A tryptophan in a helix near the end of the chain is the landmark of this site on a bacterial flavin reductase, with arginines, lysines and aspartates nearby. The binder is a nanobody, numbered sequentially along its chain. All structures and binding outcomes here come from computer prediction rather than measurement.

Target: MKRTPITFSQLKAQPFEIFNTGWFILSAGDFAKGEYNGMTISWGSFGTLWGKPFAMVVVRPQRHTLPFLDNGDSFTLSAFGPEHKDALKFFGSKSGAQFDKFKETGLIAEAAQSVAAPAIAEAELVIECRKTYADWMKPECFIDTKAIADWYPAKDFHKIVFGEVTAVSAVEKYWK

Starting nanobody: EVQLVESGGGLVQAGGSLRLSCVASGIDIDFNYLAWYRQPPGNERDWVATIYDDITQYADSVKGRFTVSRDNAKNTLYLQMNSLEPEDTATYYCWDANDRIWGQGTLVTVSS

Structure prediction before any mutation:
């Protein structure tokens, strides 16, 4: 099934399931220059901010994808059918510093519609984003301090990155 | 039933080594944020080591002596403890942050 371009207002997805159970590959960098990387994520959100649709993702300081995300102006989120679960596990459990994850999994990076970061040919849904705001989670800003104990014993707080959604493409189940 | 089960604890002389195992059942820990904690007698539970993806992290008191690892095929988390000191005496627990579950613990006693 091939993705077709859609408007963000046509998108139909259950956000808690698609993030936490379905997962995304977060891709960043510049496809045309061959300088890109990706990682599987299960945390993020969609919504409206500054009158525009956004996606928000979080990335730990040690992840190899982070420099690509920091140095570029964009990122993409790609969702997949269940047949690609092993590829998603590989992207989540292996470092791009040691592996060419696209080559190892056979997933094909391709030019996105609207941004420099790559899309992924096998994805059922691609959300393209231009970065708008980023900052590190700060320990003094946590109201629920149990989250620090549970997820940050090593004090490696996530970077929060917002992007305005600039293009969406999806297979039929995401818009009909 | 979802559970984590630690094993491999016991009595060891100072300078010795032990390897702890934490076997998960009812869940897949393959992509999870996993940690070892320890609770010395009469004290609170202290963080020891974390593994997620390809990243490992250690408390300063164990760095260079302990190694955390996992075997996804066996659904098992490990802690290799070398150069053990009496101060390492504690009940050791594994923790899965994604599923918010603790193991029951395994006692390590290091004699001087």
């Amino acid at each position: 099934m091939k993705r077709t371009p859609i408007t963000f207002s046509q998108l139909k997805a259950q956000p808690f399931e698609i993030f936490n159970t379905g997962w995304f590959i977060l891709s960043a960098g510049d496809f045309a220059k061959g300088e890109y990387n990706g990682m599987t994520i299960s945390w993020g959100s969609f919504g409206t901010l500054w009158g525009k649709p956004f996606a928000m993702v979080v990335v730990r300081p040690q992840r190899h994808t982070l420099p690509f995300l920091d140095n570029g102006d964009s990122f993409t989120l790609s969702a997949f059918g269940p047949e690609h679960k092993d590829a998603l596990k590989f992207f989540g459990s292996k470092s791009g510093a040691q592996f060419d994850k696209f080559k190892e999994t056979g997933l094909i990076a391709e030019a996105a519609q609207s941004v420099a970061a790559p899309a992924i040919a096998e994805a059922e849904l691609v959300i393209e984003c231009r970065k708008t705001y980023a900052d590190w989670m700060k320990p003094e800003c946590f109201i629920d301090t149990k989250a620090i104990a549970d997820w940050y014993p090593a004090k490696d707080f996530h970077k929060i990155v917002f992007g305005e959604v600039t293009a969406v493409s999806a297979v039929e189940k995401y818009w009909k | 039933e979802v559970q984590l089960v630690e094993s491999g604890g016991g009595l060891v002389q100072a300078g010795g080594s032990l390897r702890l195992s934490c076997v998960a059942s009812g869940i897949d820990i393959d992509f999870n944020y996993l940690a070892w904690y320890r609770q010395p007698p009469g004290n609170e539970r202290d963080w020891v080591a974390t593994i997620y993806d390809d990243i490992t992290q250690y408390a300063d008191s164990v760095k260079g002596r302990f190694t955390v690892s996992r075997d996804n095929a066996k659904n098992t988390l490990y802690l290799q403890m070398n150069s053990l000191e009496p101060e390492d005496t504690a009940t050791y627990y594994c923790w899965d942050a994604n599923d918010r579950i603790w193991g029951q613990g395994t006692l390590v006693t290091v004699s001087s």

At the start, the binder's Tyr33, Ala97 and Asn98 surround that tryptophan, Trp151. Its CDR1 loop faces the target's Trp23 and Lys89, while CDR2 meets Arg60, Gln62 and Arg63.

## Step 1: positions 33 and 97

Y33H with A97F lowers predicted affinity sharply. In CDR1, Tyr33 lay against the target's Arg60, Trp151 and Pro153. Histidine hydrogen-bonds to Arg60 but loses Pro153 and a bond to the Trp151 backbone. In CDR3, Phe97 reaches the target's Asp150 while the binder's Trp95 loses it, which suggests crowding. The starting design stays.

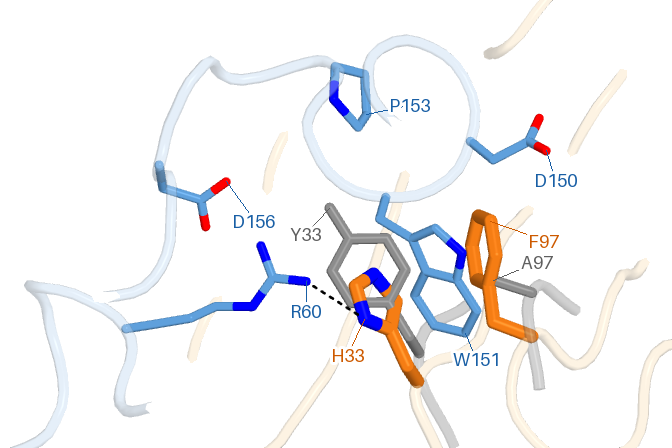
Y33H and A97F near the target's Arg60, Asp150 and Trp151, with old side chains gray, new ones orange and target residues blue. In every panel, a dashed line is a polar contact in that particular model; some don't hold up in repeat predictions, and the text doesn't count them.

## Step 2: positions 33 and 52

With Y33F and Y52I, predicted affinity increases. Phe33 keeps the ring contacts with the target's Arg60, Trp151 and Pro153, so the tyrosine's hydrogen bond seems dispensable. In CDR2, Ile52 gives up bonds to the target's Gln62 and Asp156 and only grazes Arg60 and Arg63, while the binder's Ile55 gains Arg63. These contacts do not readily explain the improvement. Both swaps are carried forward.

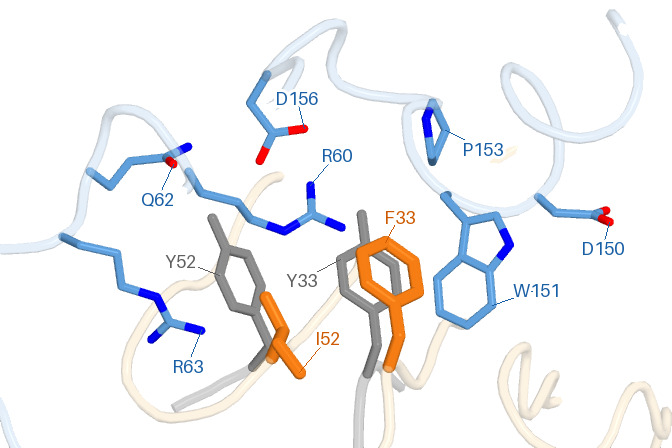
Y33F and Y52I among the target's Arg60, Gln62, Trp151 and Asp156.

## Step 3: positions 55 and 97

I55V plus A97M leaves predicted affinity far lower than in the best design so far. The shorter Val55 keeps the target's Gln62 but loses Arg63. Met97 extends to the target's Pro153, and the binder's Phe33 loses both that proline and Trp151, as though displaced. Neither swap is kept.

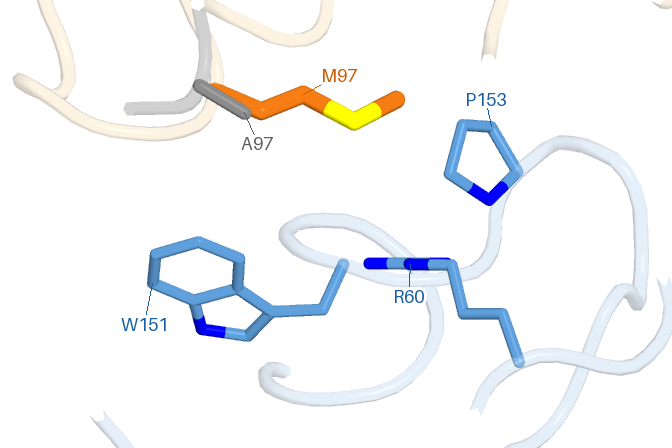
A97M by the target's Trp151 and Pro153, with the old binder laid onto the new pose.

## Step 4: positions 57 and 100

Predicted affinity drops steeply with Q57F and R100W. The binder's Gln57 touched the target's Ala154, and Arg100 sat near the like-charged Lys146. Removing that repulsion might seem helpful, but the variant has no reliable placement, so the cause is unclear. Both swaps are dropped.

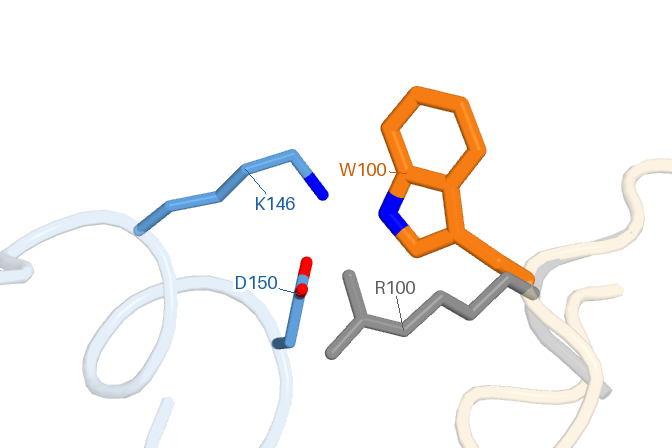
R100W near the target's Lys146 and Asp150, with the variant laid onto the earlier pose.

## Step 5: positions 31 and 98

F31Q and N98I bring a large decrease in predicted affinity. The binder's Phe31 rested against the target's Trp23, Thr40 and Gly92, and Asn98 against Trp151. The new complex is too uncertain to read contacts from, and the pair is discarded.

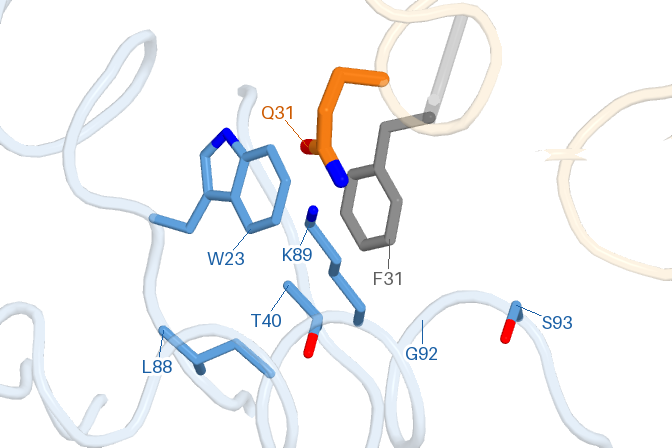
F31Q near the target's Trp23, Thr40 and Gly92, with the variant laid onto the earlier pose.

## Step 6: positions 53 and 100

After D53N and R100H, predicted affinity is much lower. The binder's Asp53 formed a salt bridge with the target's Arg63, which neutral asparagine cannot do. His100 also replaces the arginine near the target's Lys146, and without a trustworthy pose neither swap can be singled out. Neither is retained.

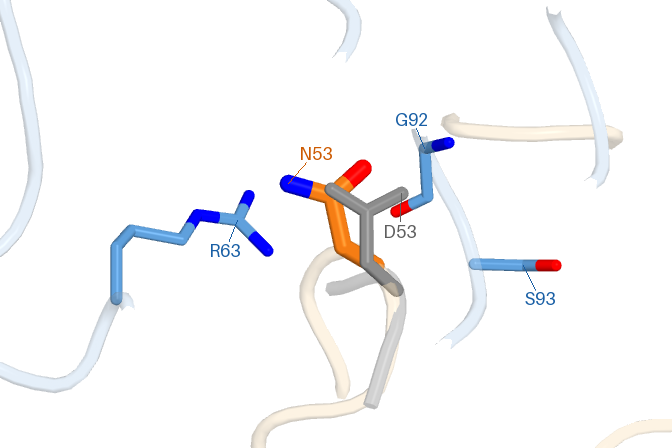
D53N near the target's Arg63, Gly92 and Ser93, with the variant laid onto the earlier pose.

## Step 7: positions 28 and 33

Combining D28Y and F33R decreases predicted affinity. Asp28 merely brushed the target's Lys89, whereas Tyr28 meets Trp23, Lys85 and Lys89. Arg33 forms a salt bridge with the target's Asp150 but abandons Arg60 and Pro153. The binder shifts, and its framework Tyr37 loses a hydrogen bond to the target's Ala149 backbone. The new contacts apparently fail to repay these losses, and the pair is set aside.

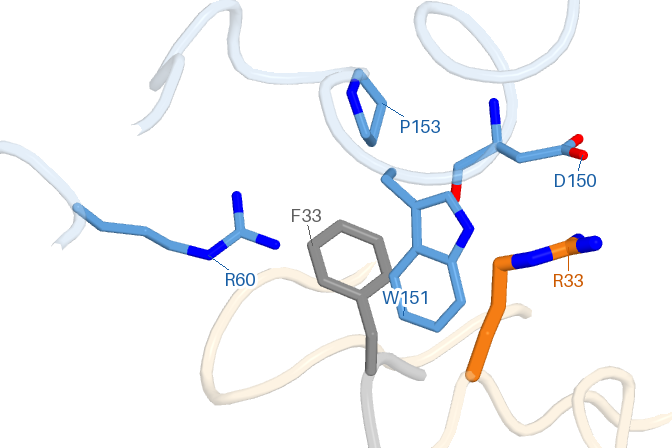
F33R among the target's Arg60, Asp150, Trp151 and Pro153.

## Step 8: positions 55 and 98

I55Q with N98Y cuts predicted affinity heavily. Gln55 hydrogen-bonds to the backbone of the target's Gln62 but loses the Arg63 contact that isoleucine made. Tyr98, though larger than asparagine, still meets only the target's Trp151. The binder's Asp53 and Asp54 lose the target's Gly92 and Ser95, respectively, suggesting a loosened CDR2. The step 2 design stands.

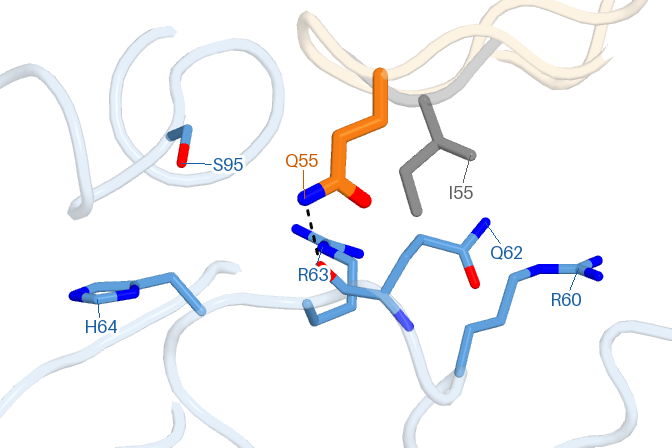
I55Q beside the target's Gln62 and Arg63.

## Step 9: positions 30 and 53

Predicted affinity is far lower with D30E and D53G. Glu30 trades a salt bridge with the target's Lys89 for a hydrogen bond to Ser93. Gly53 has no side chain to pair with the target's Arg63 and hardly reaches Gly92 or Ser93. Lost charge pairing is a plausible cause, and neither swap survives.

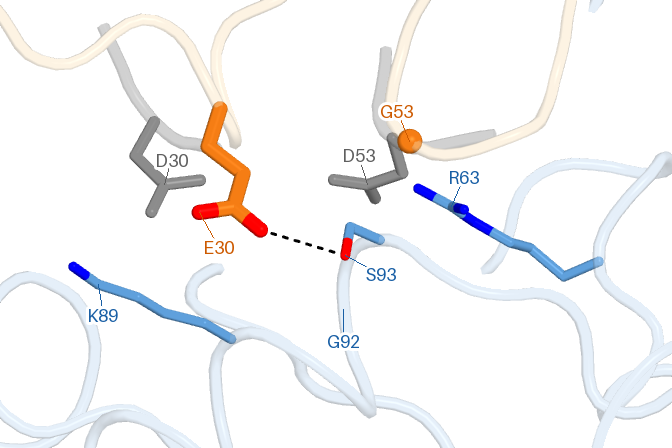
D53G and D30E near the target's Arg63, Lys89 and Ser93.

## Step 10: positions 30 and 54

D30N together with D54G lowers predicted affinity. Uncharged Asn30 loses the salt bridge to the target's Lys89. Gly54 exchanges contact with the target's Ser95 for a backbone hydrogen bond to Ser93. Removing negative charge may be costly against this positive surface. Both aspartates stay.

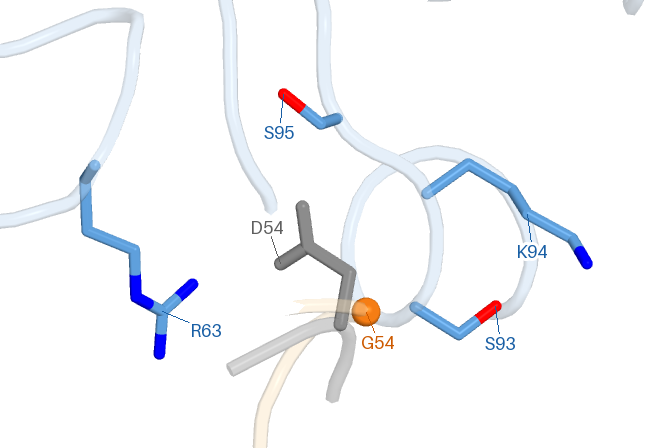
D54G by the target's Ser93, Lys94 and Ser95.

## Step 11: positions 52 and 57

I52E and Q57N raise predicted affinity. Where isoleucine only skimmed the target's Arg60, Glu52 forms a salt bridge with it. Asn57 keeps glutamine's contact with the target's Ala154 and adds a hydrogen bond to Asp156, while the binder's Thr50 gains Pro153. The better polar pairing probably helps, and this becomes the best design so far.

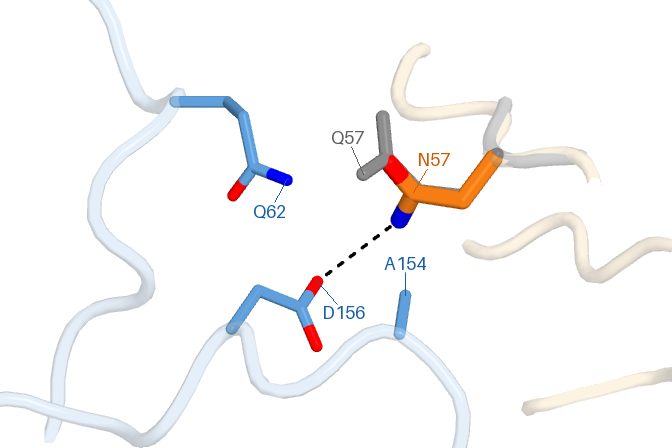
Q57N next to the target's Ala154 and Asp156.

## Step 12: positions 55 and 98

With I55T and N98T, predicted affinity decreases. Ile55 spanned the target's Arg60, Gln62 and Arg63, whose side-chain stems offer nonpolar surface, but threonine reaches only Gln62. Thr98 retains little of asparagine's contact with the target's Trp151. Both swaps thin the interface, and neither is kept.

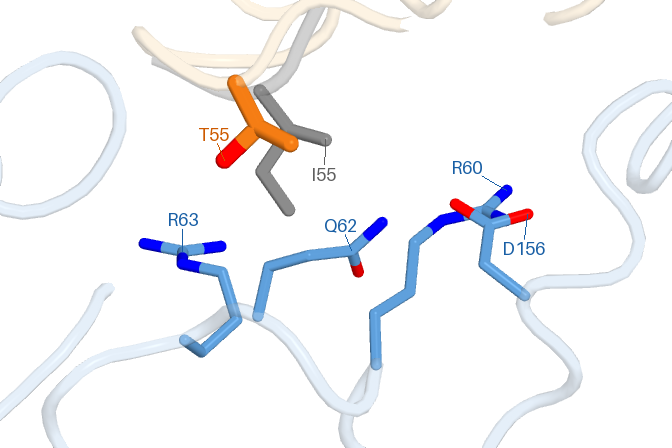
I55T facing the target's Arg60, Gln62 and Arg63.

## Step 13: positions 33 and 53

F33I plus D53I produces a steep fall in predicted affinity. Ile33 holds the target's Trp151 but loses Arg60 and Pro153, which a flat ring could span. Ile53 lies against the target's Gly92 and Ser93 but forfeits the Arg63 salt bridge. Hydrophobic character alone seems insufficient, and the step 11 design stands.

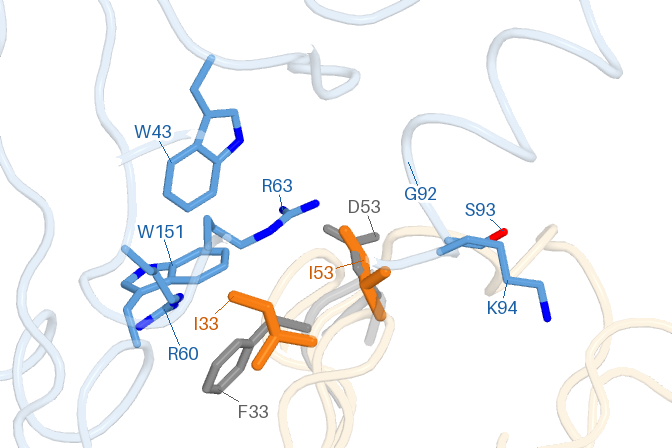
D53I and F33I near the target's Arg60, Arg63, Gly92 and Trp151.

## Step 14: positions 30 and 57

Predicted affinity is essentially unchanged by D30E and N57Q. Glu30 loses the salt bridge to the target's Lys89, and Gln57 loses the hydrogen bond to Asp156. Neither bond looks essential, which points tentatively to Glu52 in step 11 and to the loss of Asp53 in step 9. The swaps are not adopted.

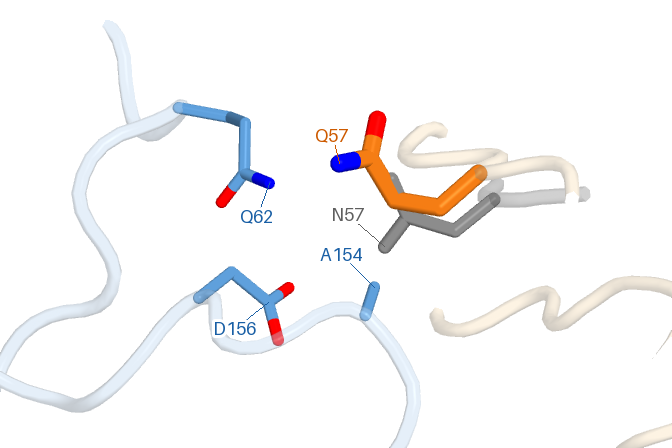
N57Q beside the target's Ala154 and Asp156.

## Step 15: positions 95 and 97

W95Y with A97W makes predicted affinity much lower. Trp95 touched the target's Asp150, but Tyr95 finds no stable partner. Trp97 goes beyond alanine's Trp151 contact to bond with the target's Asp150 backbone. Meanwhile the binder's Phe33 loses Pro153 and its Tyr37 loses the Ala149 bond, again suggesting crowding. The pair is dropped.

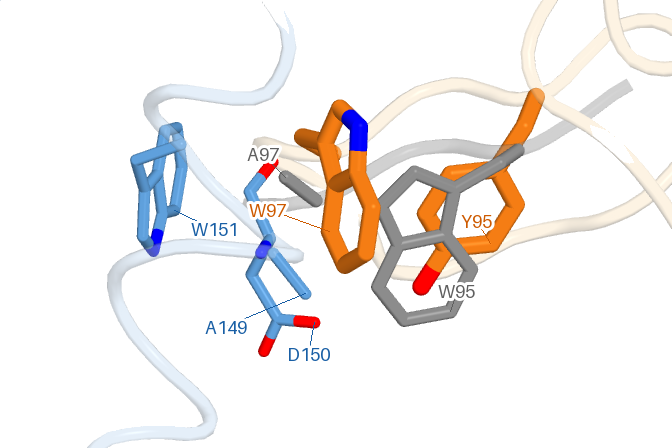
A97W and W95Y by the target's Ala149, Asp150 and Trp151.

## Step 16: positions 31 and 54

F31N and D54Q leave predicted affinity about level. Phe31 covered the target's Trp23, Lys89, Gly92 and Ser93, whereas Asn31 keeps only Trp23. Gln54 retains the target's Ser95 but loses a salt bridge to Arg63. The binder's Asp28 now pairs with Lys89, perhaps compensating. Neither swap is carried forward.

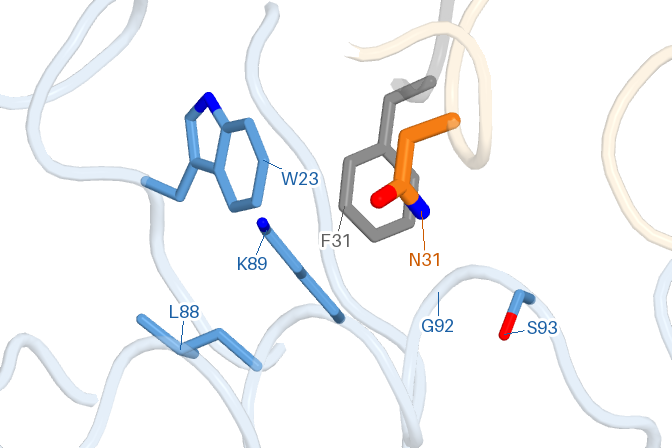
F31N near the target's Trp23, Lys89 and Gly92.

## What the target wants

The overall best is the step 11 design, which differs from the start by Y33F, Y52E and Q57N. Its predicted affinity is higher, and its interface is modelled with confidence.

Final nanobody: EVQLVESGGGLVQAGGSLRLSCVASGIDIDFNFLAWYRQPPGNERDWVATIEDDITNYADSVKGRFTVSRDNAKNTLYLQMNSLEPEDTATYYCWDANDRIWGQGTLVTVSS

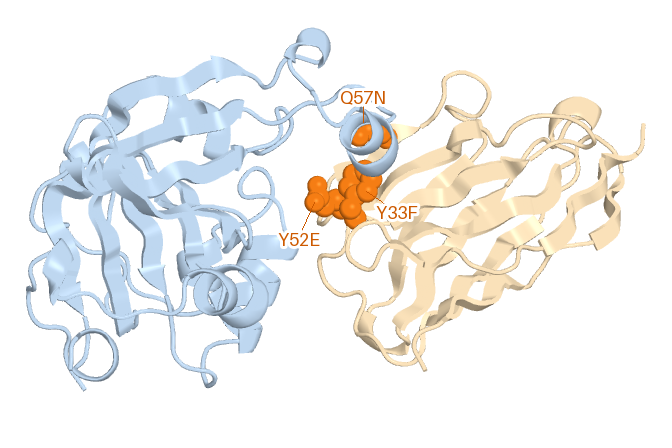
The whole final complex, target pale blue and binder pale orange, with side chains that differ from the start as orange spheres.

Because swaps came in pairs, lessons about single positions are inferences. Around the target's Asp150, Trp151 and Pro153, the predictions favor a benzene-type ring at binder position 33 and a small alanine at 97, alongside Trp95 and Asn98. Framework residues Tyr37 and Trp47 support this patch.

Against the target's Arg60 and Arg63, they favor acidic side chains at binder positions 52 and 53, with isoleucine at 55 lying along the arginine stems. Binder positions 30, 31, 54 and 57 appear more tolerant, though only of some replacements.

The predictions argue against adding bulk at 97, removing the charge at 53, or making 55 shorter or more polar. Replacing Arg100 also warrants caution, despite the like charge beside it. Above all, they disfavor new contacts that cost the binder its existing fit around the target's Trp151.